The target was a transcriptional regulator of the HxlR family from Actinomycetes.

Target sequence: MTHLSPRNSPARPRVLKTVTDVNSWALPTTQTDEHGPCGDDDCGIRDVQDRLGDRWSVLVIVELAKGTRRFGALKAAIPGISQRMLTVTTKRLIRDGMVERTVYPTIPPQTDYRLTPMGESFARAVADLADWSRWHKEAVAVARLRFDLDHPGEL

Starting binder sequence: PPPDEMSEEDLAASAAYLERAYENGVLSDDDEDGPGARRVLEYFKRKYPEYKRNASLSDLYDFIDFLFN

This is the structural model for those sequences.
Amino acid sequence: MTHLSPRNSPARPRVLKTVTDVNSWALPTTQTDEHGPCGDDDCGIRDVQDRLGDRWSVLVIVELAKGTRRFGALKAAIPGISQRMLTVTTKRLIRDGMVERTVYPTIPPQTDYRLTPMGESFARAVADLADWSRWHKEAVAVARLRFDLDHPGEL
Amino acid sequence: PPPDEMSEEDLAASAAYLERAYENGVLSDDDEDGPGARRVLEYFKRKYPEYKRNASLSDLYDFIDFLFN
């Protein structure tokens, strides 16, 4: 029998939630079954997490967002990546539909790589996360320092 | 006139040479800018005169990518 009293405020109210359940992030846009709208796939969020957690995939996407690259130039632009790891990484991105490979009839033959429209969309999402990181980098460092001083040896 | 493309036989021989270079440790993931990789690059520069005069290790890795992927 309780009615919420509306706040008479010119400021837009913001409700901060403590998010303790990652399932609350599931995408709600499809028909619901008894296990929620994502079914077995967690709305695809785990696939996104896998791409973000693969350090090489993100670096390849960021480089290709600058333009089409031949394999050797892509390798040179990503410090520490080996030929084998770049091969695996580009194949994964092609399999996901984010990268396209083109063969050139030179002597010897050469290939280049570019983002598809889906890959460009993912690159924009990555850029937004990078912006968040740049804006909060110092604040995160200060928060960590304060925690470590107040909680020595706990992590 | 000289051929416009490498023959299938030349591509297969190049792939076989590179496989042996990896097996024998001449090429390795640990030393990709090292003397072994440079030796392989010079082999291809001599074998294929149309290969770029200033071919670099980057060009070698382009060719490896084409052959194996």
């Amino acid at each position: 029998m309780t009615h919420l009293s509306p706040r008479n405020s010119p400021a837009r109210p913001r409700v901060l939630k403590t998010v303790t359940d990652v399932n609350s992030w599931a995408l709600p846009t499809t028909q619901t079954d008894e296990h929620g709208p994502c079914g077995d796939d967690d709305c695809g969020i785990r696939d996104v997490q896998d791409r973000l957690g693969d350090r090489w995939s993100v670096l390849v996407i960021v480089e290709l967002a600058k333009g089409t690259r031949r394999f050797g130039a892509l390798k040179a632009a990503i410090p520490g990546i080996s030929q084998r790891m770049l091969t695996v990484t580009t194949k994964r991105l092609i399999r996901d539909g984010m990268v396209e490979r083109t063969v050139y009839p030179t002597i010897p033959p050469q290939t280049d790589y570019r983002l598809t429209p889906m890959g460009e969309s993912f690159a924009r999402a990555v850029a937004d996360l990078a912006d968040w990181s740049r804006w909060h980098k110092e604040a995160v460092a200060v928060a960590r320092l304060r925690f470590d001083l107040d909680h020595p040896g706990e992590l | 006139p000289p051929p416009d493309e490498m023959s299938e036989e030349d591509l297969a021989a190049s792939a076989a040479y590179l496989e042996r270079a990896y097996e024998n440790g001449v090429l390795s993931d640990d030393d990709e800018d090292g003397p072994g990789a440079r030796r392989v690059l010079e082999y291809f520069k001599r074998k294929y005169p149309e290969y770029k005069r200033n071919a670099s290790l980057s060009d070698l890795y382009d060719f490896i990518d084409f052959l194996f992927n």

The structures and binding effects described here, however plausible, were computed and not measured.

The first trial made L11V/D65W/F66L in the starting binder. L11, in helix 1, touched target P109. In helix 4, D65 formed a salt bridge with target R101 and hydrogen bonds to T111 and Y113, while F66 lay against target V103, P109 and T111. The likely effect was that binding became far weaker. No reliable complex emerged, and the starting design remained the incumbent. Replacing a small, well-paired carboxylate with a bulky indole was a plausible cause, although the mutations were not separated.

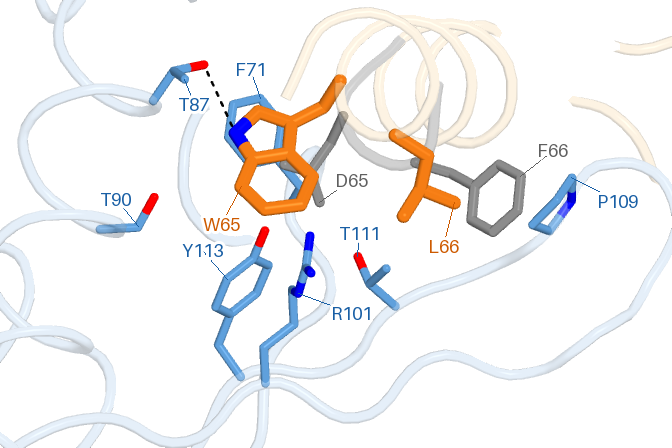
D65W/F66L near target F71, R101, P109 and Y113, with old side chains in gray, new ones in orange and target residues in blue. Throughout, dashed lines are the polar contacts of just the one model drawn; some don't hold up in repeat predictions, and the text doesn't count them.

The second trial introduced E50P in helix 3, where the glutamate rested against target I107. This binder was expected to bind far less avidly than the incumbent. It could not be placed on the target with confidence. Proline lacks an amide hydrogen and restricts the backbone, so it may have distorted the helix.

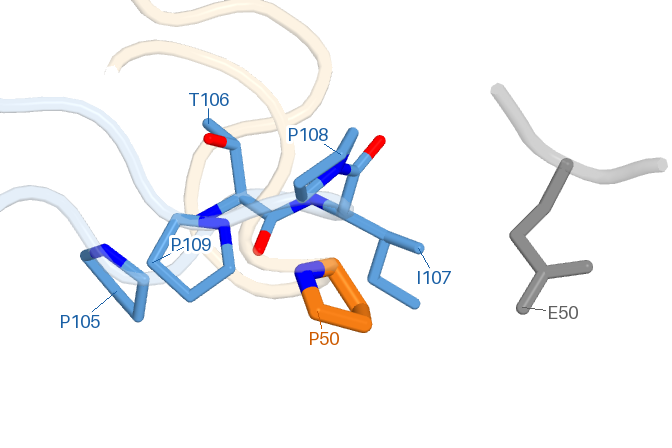
E50P laid onto the earlier design's pose, beside target P105 through P109.

Next came M6I/F66Y/N69W. M6, in the N-terminal loop, touched target I107 and P108, and F66 met target V103, P109 and T111. The terminal N69 hydrogen-bonded to target T87 and K91. Against the incumbent, predicted binding was stronger, and all three mutations were carried forward. I6 kept the methionine's partners, and Y66 retained V103 and P109. W69 spread across target K91, I94 and R101, with a backbone hydrogen bond to K91. Burial of this partly nonpolar surface may have outweighed losses such as binder L11's contact with target P109, though no mutation could be credited alone.

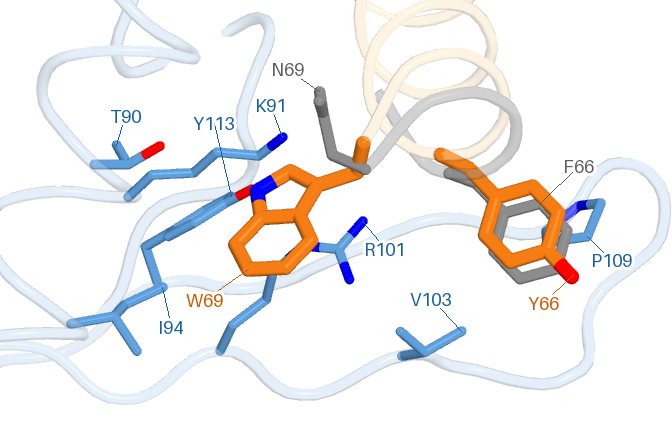
N69W/F66Y with target K91, I94, R101, V103 and P109.

The fourth trial made E50V, again replacing the glutamate beside target I107. The likely effect was that binding became neither stronger nor weaker, and the incumbent stayed. Valine touched the same isoleucine. The charge thus seemed dispensable, supporting a backbone explanation for the earlier proline result.

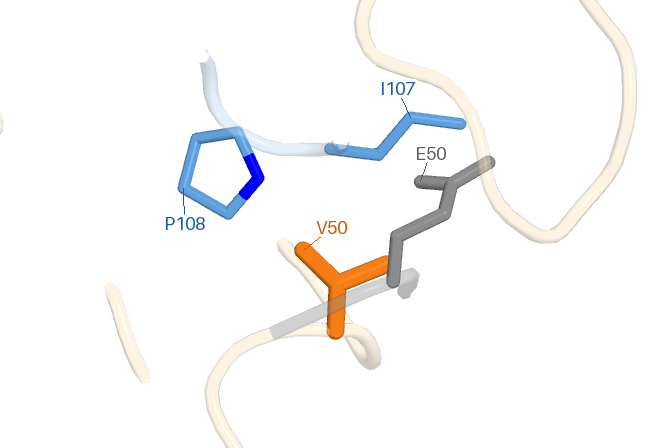
E50V beside target I107 and P108.

Y51F removed the hydroxyl from a helix 3 ring that lay against target P108. The mutant was expected to bind about as avidly as the incumbent and was not adopted. F51 preserved the contact, suggesting that the ring was what suited the proline. Elsewhere, binder Y22 gained a hydrogen bond to target Q83, while binder I6 left target P108.

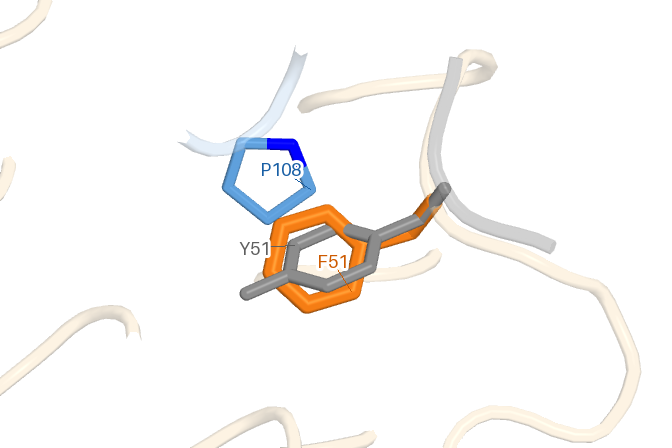
Y51F against target P108.

The sixth trial combined V26L/R39L/W69D. Neither V26, in a loop, nor R39, in helix 2, had a steady target contact, whereas W69 covered target K91, I94 and R101. Relative to the incumbent, binding was predicted to be far weaker, with no dependable bound arrangement. Aspartate might seem suited to a neighboring lysine and arginine, but it could not replace the indole's broad nonpolar face. The other mutations might also have disturbed the binder's fold.

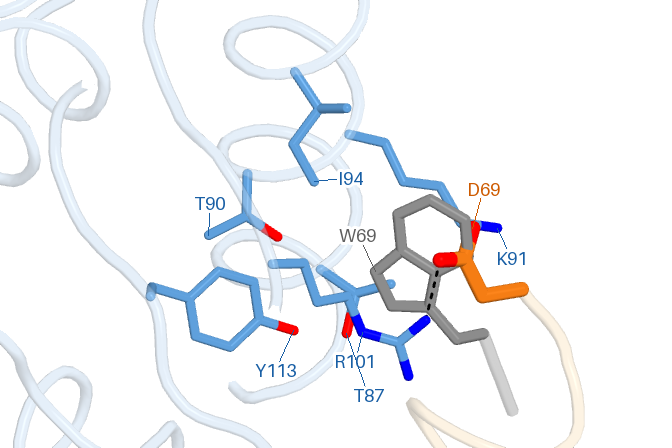
W69D among target T90, K91, I94 and R101.

In Y22H/D65S/Y66H, the helix 1 residue Y22 had only grazed target Q83. D65 had engaged target F71, R101, T111 and Y113, and Y66 had touched target V103 and P109. The likely effect was a large loss of binding, and no credible complex was found. Serine lacked the charge to pair with R101, and histidine offered a smaller, more polar ring. As in the first trial, positions 65 and 66 changed together, leaving their shares unresolved.

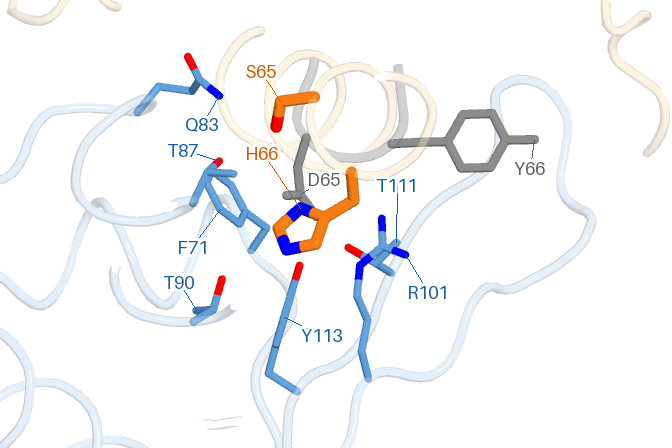
Y66H/D65S laid onto the earlier design's pose, near target F71, R101, T111 and Y113.

The eighth trial made I6W/Y51W/W69Q. I6 had touched target I107 and P108, Y51 had met target P108, and W69 had covered target K91, I94 and R101. This binder was expected to bind far less avidly than the incumbent. Both new tryptophans kept their predecessors' partners. Q69 hydrogen-bonded to target T90 and Y113 but did not reach I94, and the salt bridge from binder D65 to target R101 disappeared. The new hydrogen bonds apparently did not offset these losses, although the added bulk at 6 and 51 might also have contributed.

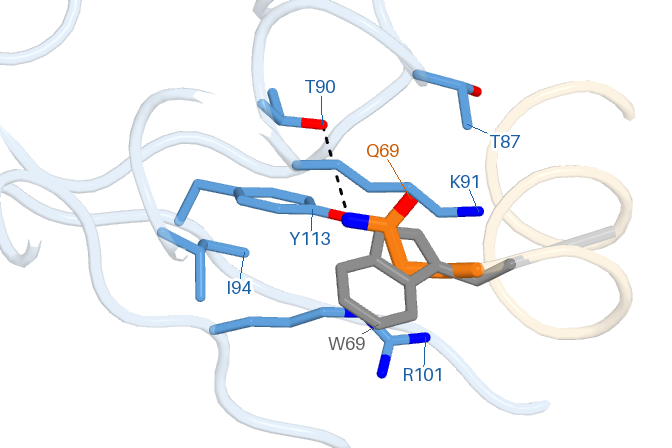
W69Q with target T90, K91, I94, R101 and Y113.

D29R/D59E/Y61F followed. The loop residue D29 touched target S82 and formed a salt bridge with R84. In helix 4, D59 had no steady partner, and Y61 lay against target F71, K75 and Q83. Compared with the incumbent, predicted binding was stronger, and this variant took its place. R29 hydrogen-bonded to target Q83 and lay along R84 despite their like charges. The longer E59 reached target R70 in a salt bridge, while F61 kept the tyrosine's partners. The new polar links may have repaid the lost salt bridge, but their contributions were not isolated.

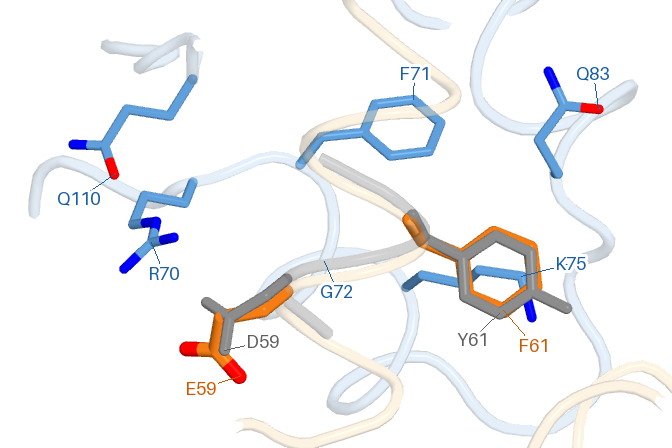
Y61F/D59E with target R70, F71, K75 and Q83.

The tenth trial tested E32K/S58T/F61L. The loop residue E32 formed a salt bridge with target K75, touched S82 and hydrogen-bonded to the Q83 backbone. S58, in helix 4, sat against target G72 and bonded to the A73 backbone, while F61 met target F71, K75 and Q83. The likely effect was that binding became much weaker, and the binder's placement was uncertain. Lysine at 32 would have faced another lysine, an obvious liability. The added methyl at 58 and the missing ring at 61 could have compounded it.

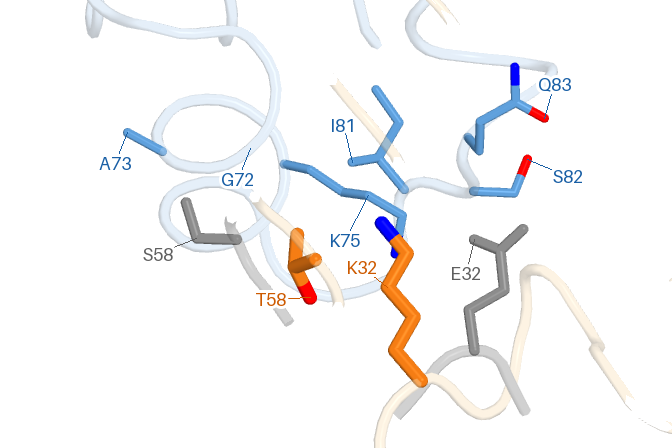
E32K/S58T laid onto the earlier design's pose, near target G72, A73, K75 and Q83.

R29W replaced the arginine that hydrogen-bonded to target Q83 and lay beside R84. The mutant was expected to bind less avidly than the incumbent. Tryptophan still touched R84 but lost the hydrogen bond, and binder F61 also parted from target Q83. New contacts between the binder's N-terminal loop and target P105 and P109 did not compensate. A flexible donor reaching Q83 seemed more useful than relief from charge repulsion.

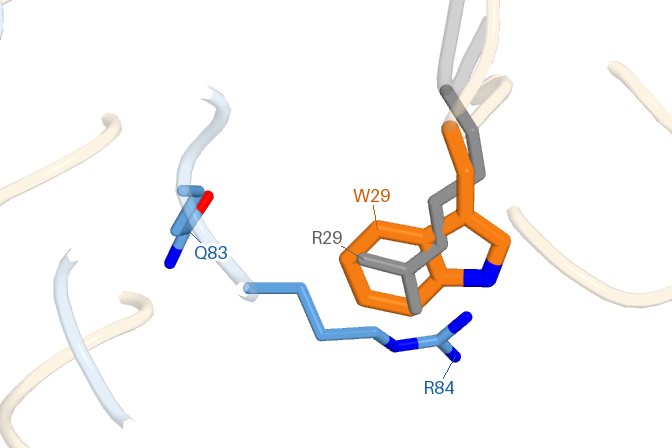
R29W beside target Q83 and R84.

The twelfth trial made D4E/Y22F/R29D. D4, in the N-terminal loop, and Y22 only brushed target I107 and Q83, respectively, while R29 engaged target Q83 and R84. Against the incumbent, predicted binding was weaker. E4 and F22 remained marginal. The restored D29 touched target S82 without recovering its original salt bridge to R84, and binder Y48 lost target P108. Loss of the Q83 hydrogen bond again fitted the result, although the accompanying mutations prevented a firm assignment.

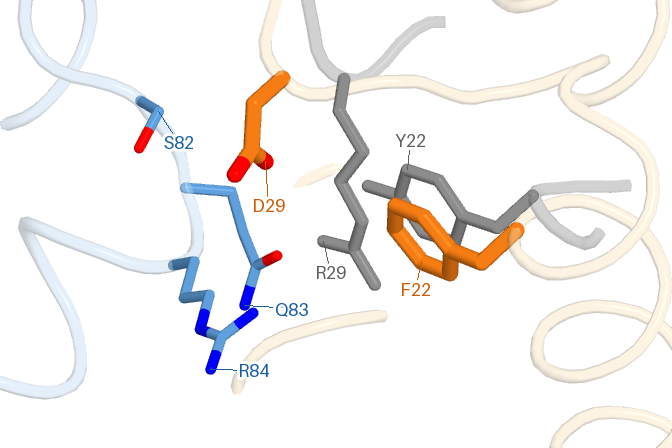
R29D/Y22F with target S82, Q83 and R84.

E32V changed only the glutamate that paired with target K75 and contacted S82 and the Q83 backbone. The likely effect was a large drop in binding, and no trustworthy complex was obtained. Valine could supply neither the salt bridge nor a side-chain hydrogen bond. Removing the carboxylate therefore appeared costly even without introducing a repelling charge.

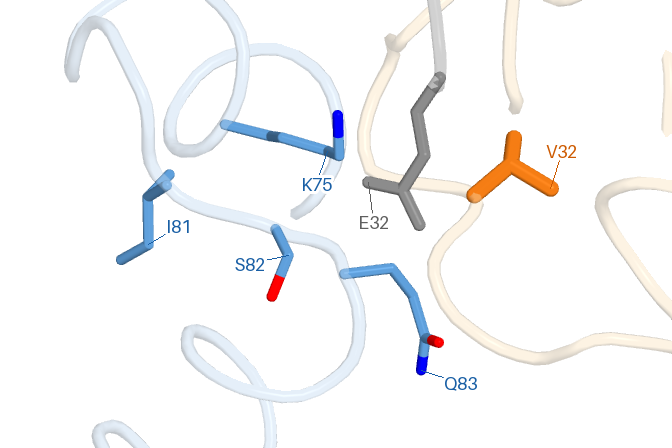
E32V laid onto the earlier design's pose, near target K75, S82 and Q83.

The fourteenth trial combined E5D/E32N/E50M. E5, in the N-terminal loop, had grazed target I107, E50 had rested against it, and E32 had linked target K75 with S82 and Q83. This binder was expected to bind less avidly than the incumbent. D5 and M50 both touched I107. N32 hydrogen-bonded to K75 but lost S82 and Q83. Binder D30 gained a salt bridge to target R84, while binder R29 lost its hydrogen bond to target Q83. The short, neutral amide may have preserved only part of the glutamate's role.

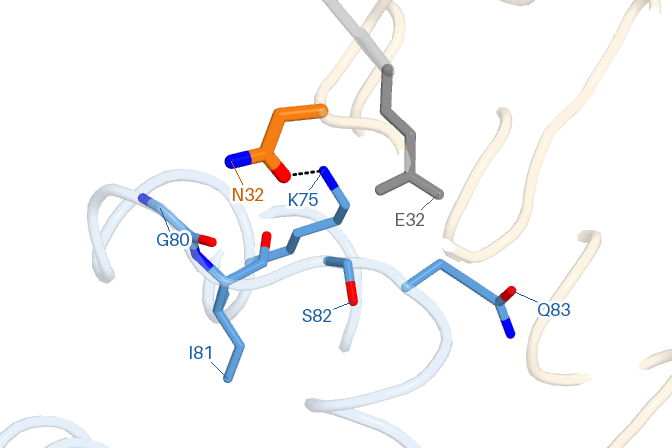
N32, introduced by E32N, with target K75, S82 and Q83.

E5Q/E59K/F61L altered the slight contact of E5 with target I107, the salt bridge from E59 to target R70, and the ring of F61 against target F71, K75 and Q83. Relative to the incumbent, predicted binding was far weaker, and no convincing binding mode appeared. Lysine at 59 could have repelled R70, and leucine may have filled the aromatic site poorly. Both trials containing F61L also reversed a charge, so the leucine's own cost remained unknown.

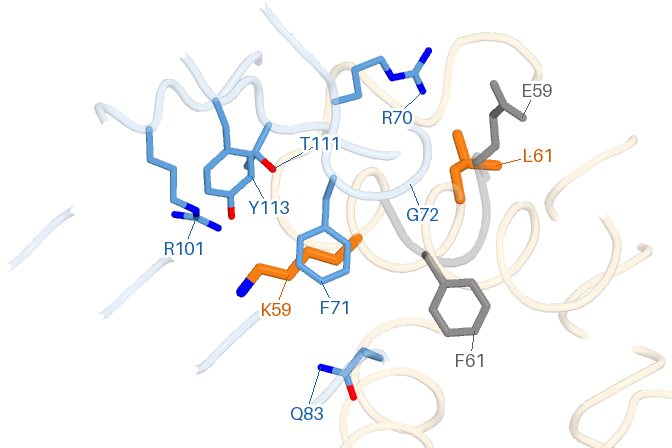
F61L/E59K laid onto the earlier design's pose, near target R70, F71 and Q83.

The sixteenth trial made F63I in helix 4, where the ring lay against target P108 and P109. The likely effect was that binding became stronger, and the mutant became the incumbent. I63 itself had no steady target contact. Binder I6, however, gained contacts with target P105 and P109, including a backbone-to-backbone hydrogen bond with P105. Meanwhile, binder R29 left target R84 and binder E50 left target I107. The smaller side chain may have let the target's proline-rich loop settle differently, although similar I6 contacts had not rescued R29W.

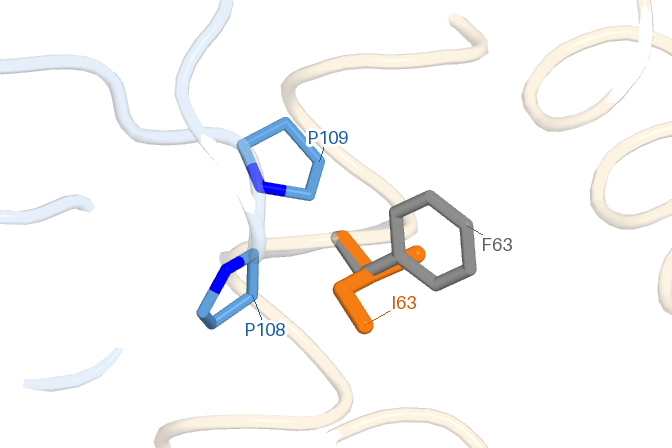
F63I beside target P108 and P109.

E32Y then replaced the glutamate, which still engaged target K75, S82 and the Q83 backbone. This binder was expected to bind far less avidly than the incumbent, and no well-defined complex resulted. Tyrosine could form hydrogen bonds, but its bulky, neutral side chain presumably could not reproduce the carboxylate's pairing with K75.

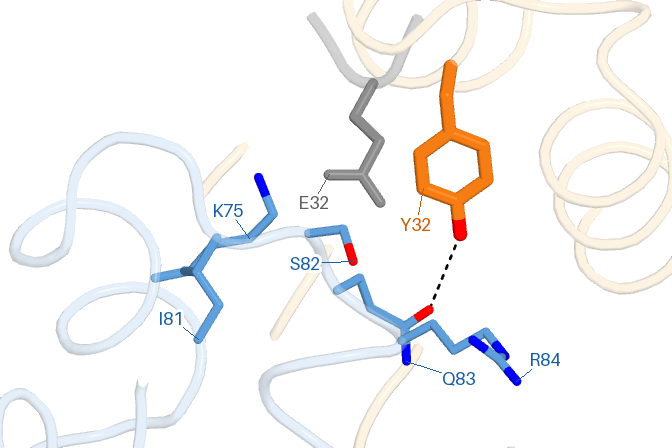
E32Y with target K75, S82, Q83 and R84.

The best design was therefore that of the sixteenth trial, carrying M6I/D29R/D59E/Y61F/F63I/F66Y/N69W. It was predicted to bind far more strongly than the starting design, with a confidently modelled interface.

Final binder sequence: PPPDEISEEDLAASAAYLERAYENGVLSRDDEDGPGARRVLEYFKRKYPEYKRNASLSELFDIIDYLFW

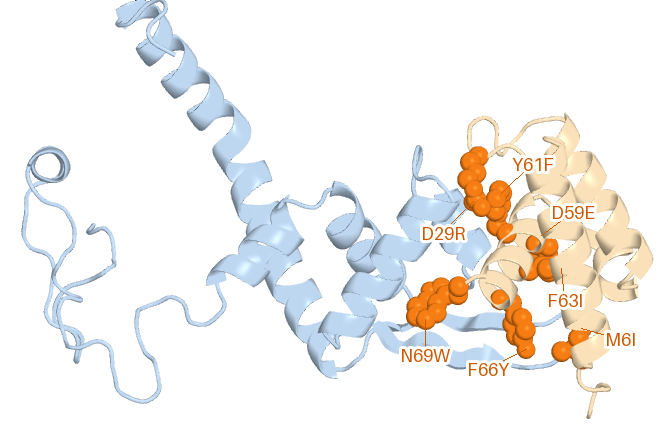
The final complex, with the target in pale blue, the binder in pale orange and side chains that differ from the start as orange spheres.

The predictions favored a binder that joined specific polar anchors to nonpolar packing. The clearest requirement was glutamate at binder position 32, facing target K75 and the Q83 backbone. Aspartate at 65, paired with target R101 and Y113, and arginine at 29, reaching target Q83, were also favored. Binder S58 and D62 bonded to the target backbone around G72, though their roles were not tested separately. An acid at 59 suited nearby target R70, but that salt bridge did not persist in the final model.

Aromatic side chains were favored at binder position 61 against target F71, at 66 against target V103 and P109, and at 69 across target K91, I94 and R101, all on evidence from combined mutations. The target's proline-rich loop was held by binder I6, Y48 and a ring at 51, with isoleucine preferred to phenylalanine at 63 and either glutamate or valine tolerated at 50. The predictions argued against proline at 50, replacement of the acids at 32 and 65, lysines facing target K75 or R70, and smaller polar residues in place of binder W69.